A histidine sits in the middle of this helical site, with small and nonpolar residues beside it and charged ones around the rim. The target is a bacterial transcriptional regulator, possibly a single domain of it, and the binder is a nanobody, numbered sequentially along its chain. All structures here are models, and calculation, not experiment, decides whether a mutation strengthens, weakens or maintains binding.

Target sequence: MHDRSEAIHRLKIVEGHIRGIQKMLEEDAYCIDVIRQIQAVQSSLNKVSTLLLEQHLNSCVITAVQGEDPKERERVLKEISDVFEAATRV

Starting nanobody: QVQLVESGGGLVQPGGSLRLSCAASRSFPTYYALGWYRQAPGKERESVASHYAGGITEYADSVKGRFTISRDNAKNTVYLQMNSLKPEDTAVYYCTTLDLASNEESWGQGTQVTVSS

In silico complex, binder last:
Amino acid sequence: MHDRSEAIHRLKIVEGHIRGIQKMLEEDAYCIDVIRQIQAVQSSLNKVSTLLLEQHLNSCVITAVQGEDPKERERVLKEISDVFEAATRV
Amino acid sequence: QVQLVESGGGLVQPGGSLRLSCAASRSFPTYYALGWYRQAPGKERESVASHYAGGITEYADSVKGRFTISRDNAKNTVYLQMNSLKPEDTAVYYCTTLDLASNEESWGQGTQVTVSS
């Protein structure tokens, strides 16, 4: 199942939350409160990235394993591994 | 885990009003997104109203001007005021919270709203 609805749902919420942060800044909210709200957004975006990568791994790995070009399969799997590594460093 | 319990649903004539309440088991931190969703039989669940940090609210086009989301932090409660109700508003209404920091999402069990002439 290729379900992008959860990622879209979370991004819609993040979009609204960012507009809320903008309003907080316009109203001179305490800077630490704004920073903590930004950190919550960062965590939510990391979750979206993880959801998308997990779905991609399930689809792309199956297709690459079933494909007939072993070099393309290895290149795709390596690319996914590199993206995972980069995403988990943050 | 935040537990959410909706109430205030019922049967109402077109043009009437209802106020839905959603009681939470603990305080809403400022990191939560709060929302009301609805699902009519045989249809996908849809967002009705959302409440974000800074007091930003957002509404589905079909309910703008008729519905208002609000919260009372002292009572740990989210409200949905529904005015000028239409038969098309008939659905089960769900309250939701999402903790953006932990990514934990909570949903209530839902309350039925029926608008019929």

The starting nanobody is the initial working design. Its CDR1 lies by the target's Q37 and A40, its CDR2 follows the helix from I13 past the central H17 to K23, and its CDR3 reaches toward R10, S43 and S44.

N103S, in CDR3, leaves predicted affinity about level. The binder's asparagine hydrogen-bonds to the target's R10 and S43, whereas serine retains only a backbone bond to R10 and contact with K47. The lost bonds seem to be worth little, and the working design stays as it is.

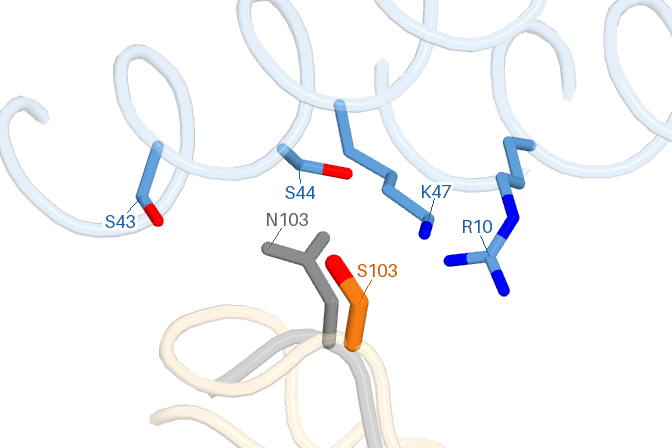
N103S near the target's R10, S43, S44 and K47, with the old side chain in gray, the new one in orange and target residues in blue. Dashes in these pictures mark polar contacts in a single prediction; some don't hold up in repeat predictions, and the text doesn't count them.

With Y31G+L98I+N103S, the calculation again finds little difference. The binder's Y31 rests against the target's R36, Q37 and A40, but glycine only grazes the surface. Isoleucine takes over leucine's contact with the target's I13, and serine behaves as before. Tyrosine's ring appears dispensable in this combination, which is not carried forward.

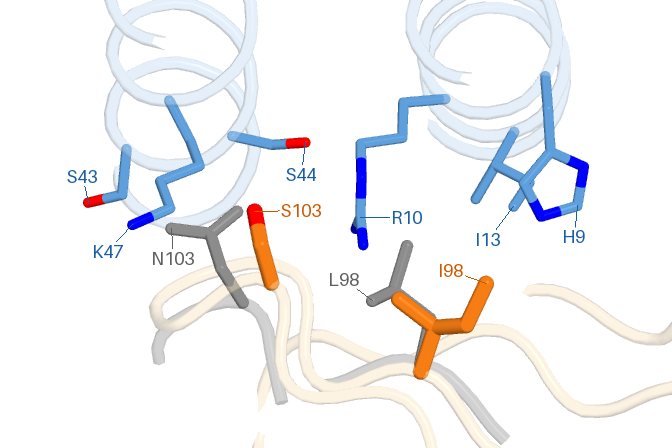
N103S and L98I, with the target's H9, R10, I13, S43 and K47.

T30S+G54L is computed to be roughly neutral and is set aside. Serine in CDR1 preserves the side-chain hydrogen bond to the target's Q37 but loses the backbone one. In CDR2, leucine trades glycine's backbone bond to the target's K23 for nonpolar contact with M24, suggesting that there is room for a side chain here.

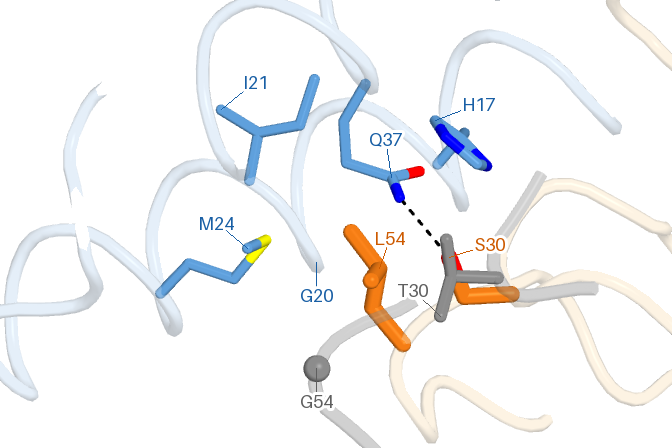
G54L and T30S, with the target's H17, G20, M24 and Q37.

Y52F makes no appreciable difference to predicted affinity. Phenylalanine covers the target's I13, G16 and H17 just as tyrosine does, so this CDR2 residue seems not to need its hydroxyl. The working design retains tyrosine.

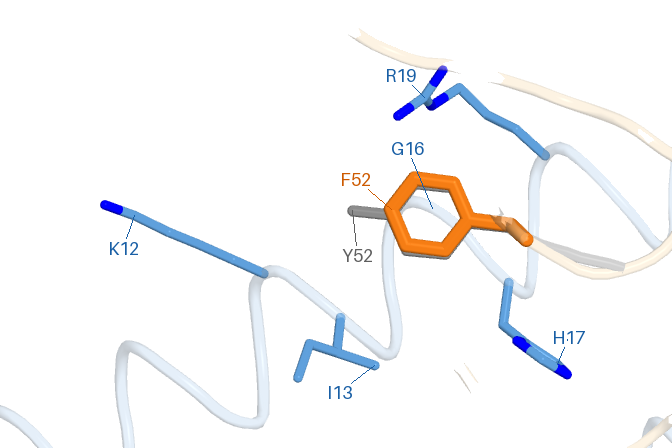
Y52F beside the target's I13, G16 and H17.

Y52L+L100N is disfavored by the calculation. No reliable bound arrangement emerges, so the new contacts cannot be read. In the working design, L100 of CDR3 lies against the target's H17, A40 and S44, and a polar amide might pay for shedding water there without finding good partners. That is an inference, and the simultaneous loss of the ring at binder position 52 could contribute.

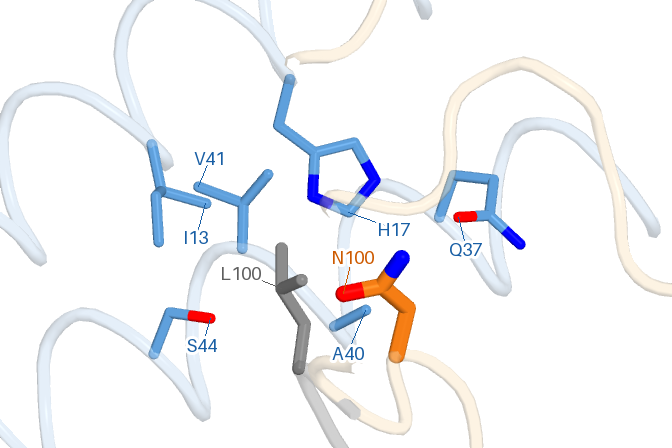
L100N among the target's I13, H17, A40, V41 and S44.

For Y52N, predicted affinity holds about steady, and the working design is unchanged. Asparagine still meets the target's G16 and H17, although it no longer reaches I13. An aromatic ring thus appears optional here. This shifts suspicion for the previous result toward L100N, though neither mutation of that pair is tested alone.

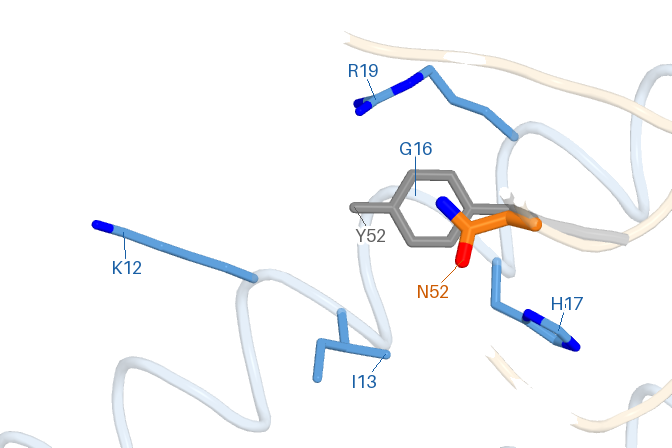
Y52N with the target's I13, G16 and H17.

Y31R makes predicted affinity rise sharply. Arginine gives up tyrosine's contacts with the target's R36 and Q37, stays against A40, and hydrogen-bonds to H17 through its backbone. The binder's A53 also gains contact with the target's Q37, while framework Y37 loses its bond to the target's H9. The loops may settle better around the histidine, but no salt bridge appears and the contacts hardly explain so large a gain. This becomes the working design.

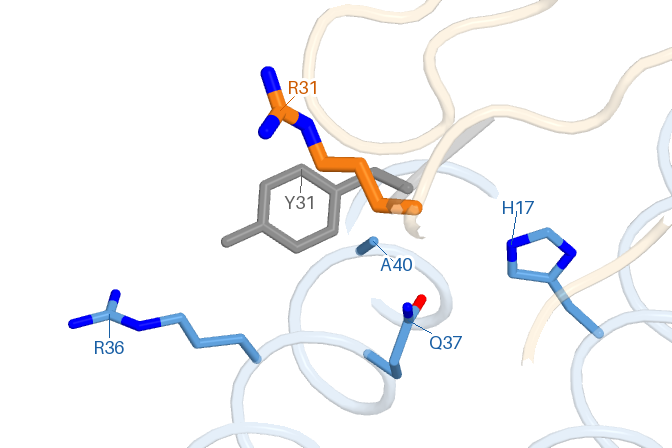
Y31R near the target's H17, R36, Q37 and A40.

The calculation neither favors nor disfavors G54A+I56V+N103G, which is not adopted. Alanine touches the target's G20 and K23 while preserving the backbone bond to K23, and valine covers R19, G20 and K23 as isoleucine does. Glycine in CDR3 forms only a backbone bond to the target's R10, another sign that the asparagine side chain contributes little.

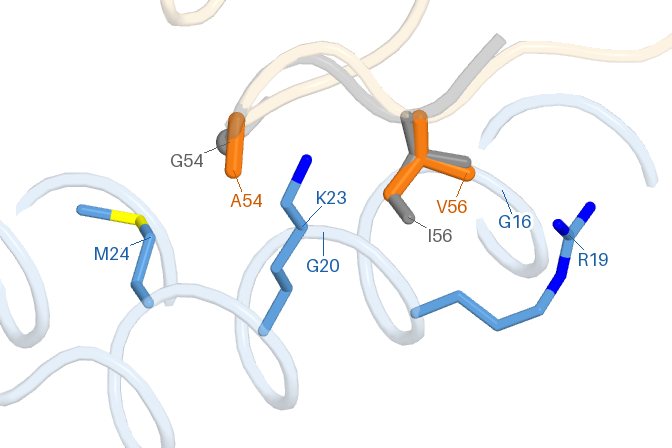
I56V and G54A along the target's R19, G20 and K23.

T30A+I56V leaves computed binding essentially where it is, so the working design stands. Alanine cannot make threonine's side-chain hydrogen bond to the target's Q37, but the backbone bond survives. Valine again reproduces isoleucine's contacts, suggesting that either branched side chain suits the flat surface at the target's G20.

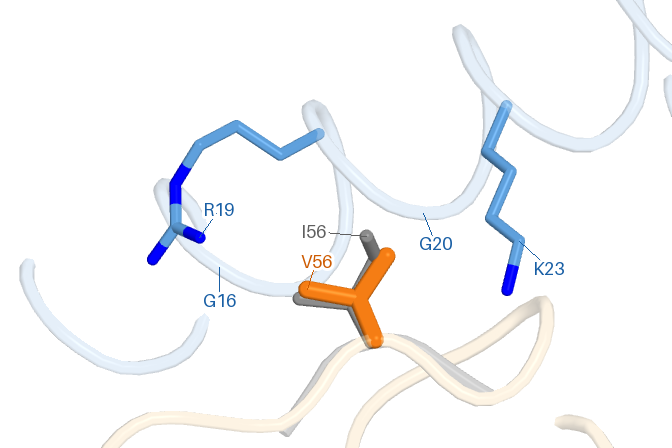
I56V with the target's G16, R19, G20 and K23.

G55R is likewise computed to be neutral and is not kept. Where glycine only brushes the target's K23, arginine lies along G20, K23 and M24 and forms a salt bridge with E27. Meanwhile the binder's T30, R31 and A53 lose contacts around the target's Q37 and A40. These losses may offset the gain, and an exposed ion pair is often worth little anyway.

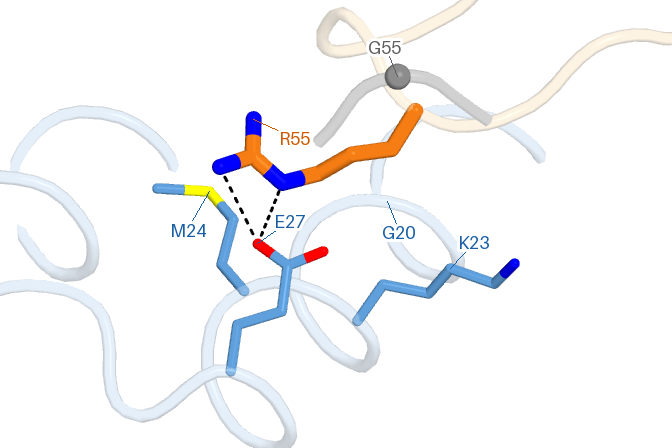
G55R beside the target's G20, K23, M24 and E27.

With G54D, predicted affinity falls steeply. Aspartate preserves glycine's backbone bond to the target's K23 and adds contact with G20 and M24, but brings its negative charge close to E27. Since designs with alanine or leucine here are tolerated, size is an unlikely cause. Repulsion, along with the cost of pulling a carboxylate out of water beside methionine, fits better.

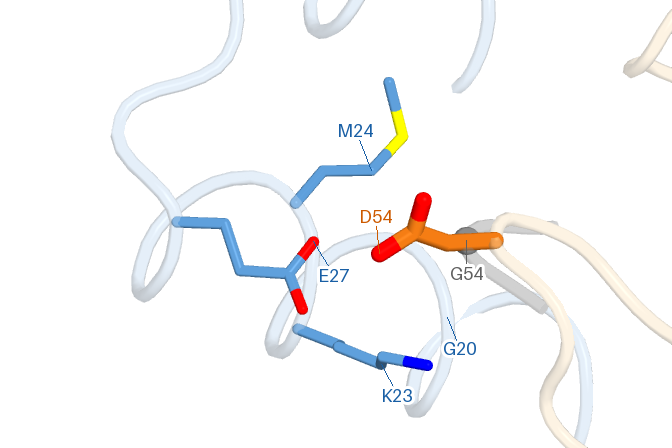
G54D with the target's G20, K23, M24 and E27.

R31G is computed to be unfavorable. Glycine loses arginine's backbone bond to the target's H17 and most of its contact with A40, and the binder's T30 drops a hydrogen bond to Q37. Glycine roughly matched tyrosine in an earlier combination, so the advantage at this position seems to come from having arginine, not merely from removing the ring. Arginine stays.

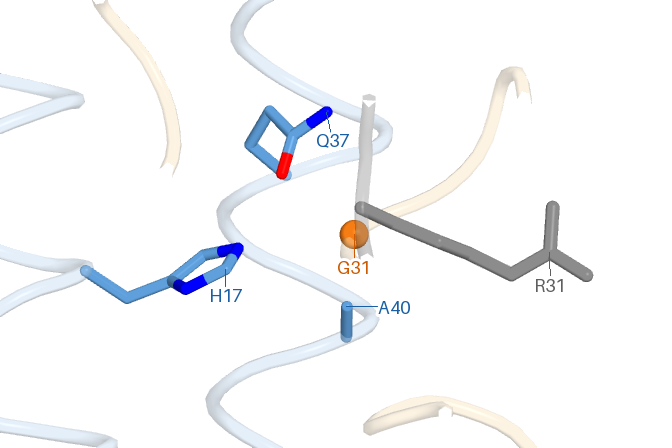
R31G near the target's H17, Q37 and A40.

T30S+A53V+L98F is favored by the calculation and becomes the working design. Valine retains alanine's contacts with the target's H17, G20 and Q37 and extends to M24. Phenylalanine adds the target's R10 to leucine's contact with I13, while serine keeps only the side-chain bond to Q37. The binder's L100 also reaches the target's V14. Fuller nonpolar packing is a plausible explanation, though no single mutation can be credited. The binder's R31 loses its bond to H17, so that bond appears not to be essential.

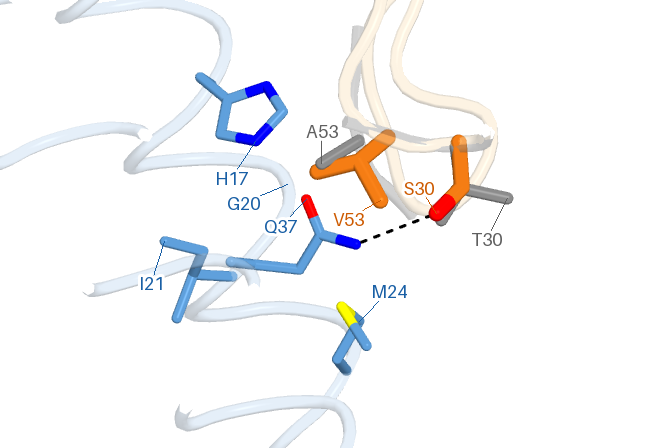
A53V and T30S, with the target's H17, G20, M24 and Q37.

Predicted affinity rises with A33R+E58D, and both mutations join the working design. In CDR1, arginine lies against the target's I13, which alanine scarcely reaches, perhaps using the hydrocarbon part of its side chain. In CDR2, aspartate maintains glutamate's salt bridge with the target's R19, although it sits near the like-charged E15. Added coverage of I13 could explain the gain, but the two effects are not separated.

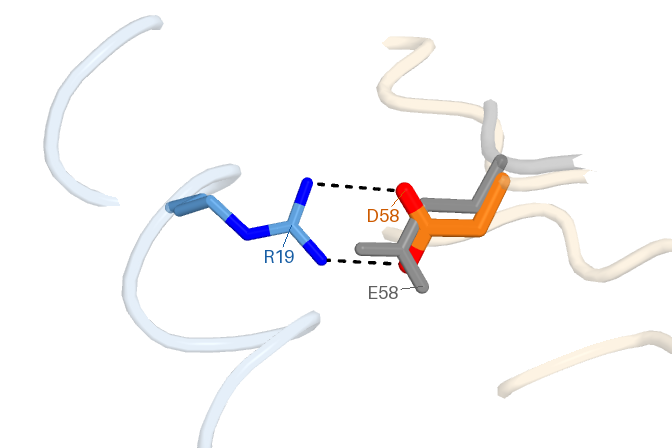
E58D and the target's R19.

D58Q+L100Y+E105Q is strongly disfavored by the calculation, and the model cannot place the binder with any certainty. The glutamines remove the charge that pairs with the target's R19 and the charge beside its H9 and E6. Tyrosine replaces a leucine enclosed by the target's I13, V14, H17, A40, V41 and S44. Crowding in that pocket is plausible, but the lost charges may matter too.

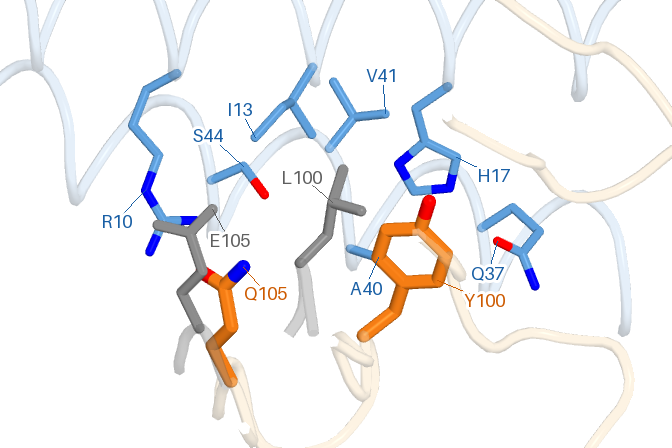
L100Y and E105Q, with the target's R10, I13, H17, A40, V41 and S44.

G55N+F98W+L100F is computed to be highly unfavorable. Asparagine finds no lasting partner, and tryptophan meets the target's R10 and I13 as phenylalanine does. At binder position 100, the new ring touches I13 and H17 but loses leucine's contacts with V14, A40, V41 and S44. The binder's S30, R31 and Y52 lose contacts as well. The larger CDR3 side chains may fit poorly and prop the interface open, though the mutations cannot be judged individually.

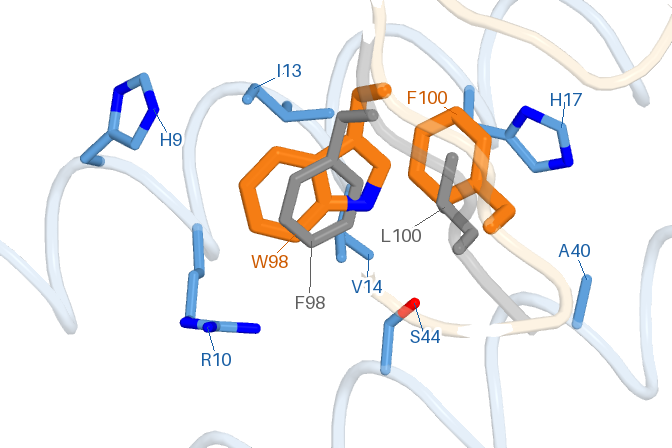
L100F and F98W, with the target's R10, I13, V14, H17, A40 and S44.

The best design overall therefore carries T30S+Y31R+A33R+A53V+E58D+L98F. Its predicted affinity is far above that of the starting nanobody, with moderate confidence in the modelled interface.

Final nanobody: QVQLVESGGGLVQPGGSLRLSCAASRSFPSRYRLGWYRQAPGKERESVASHYVGGITDYADSVKGRFTISRDNAKNTVYLQMNSLKPEDTAVYYCTTFDLASNEESWGQGTQVTVSS

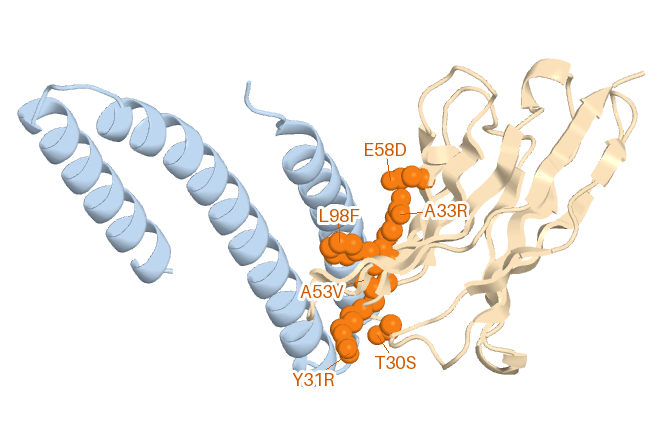
The whole final complex, with the target in pale blue, the binder in pale orange and side chains that differ from the start as orange spheres.

For this target, the predictions favor a binder that closely covers the surface around I13 and H17. Leucine at binder position 100 fills the pocket between the helices, and every design replacing it with a polar or aromatic residue fares worse, always alongside other mutations. Arginine at 31, beside the target's A40, is the best-supported single gain. Valine at 53 and phenylalanine at 98 belong to one favored combination, and arginine at 33 with aspartate at 58, opposite the target's R19, to another.

Binder positions 30, 52, 55, 56 and 103 appear more permissive, and extra polar contacts at the rim bring no evident computed benefit. The calculations favor an uncharged residue at 54, and argue most clearly against aspartate there, next to the target's E27, and against reducing R31 to glycine.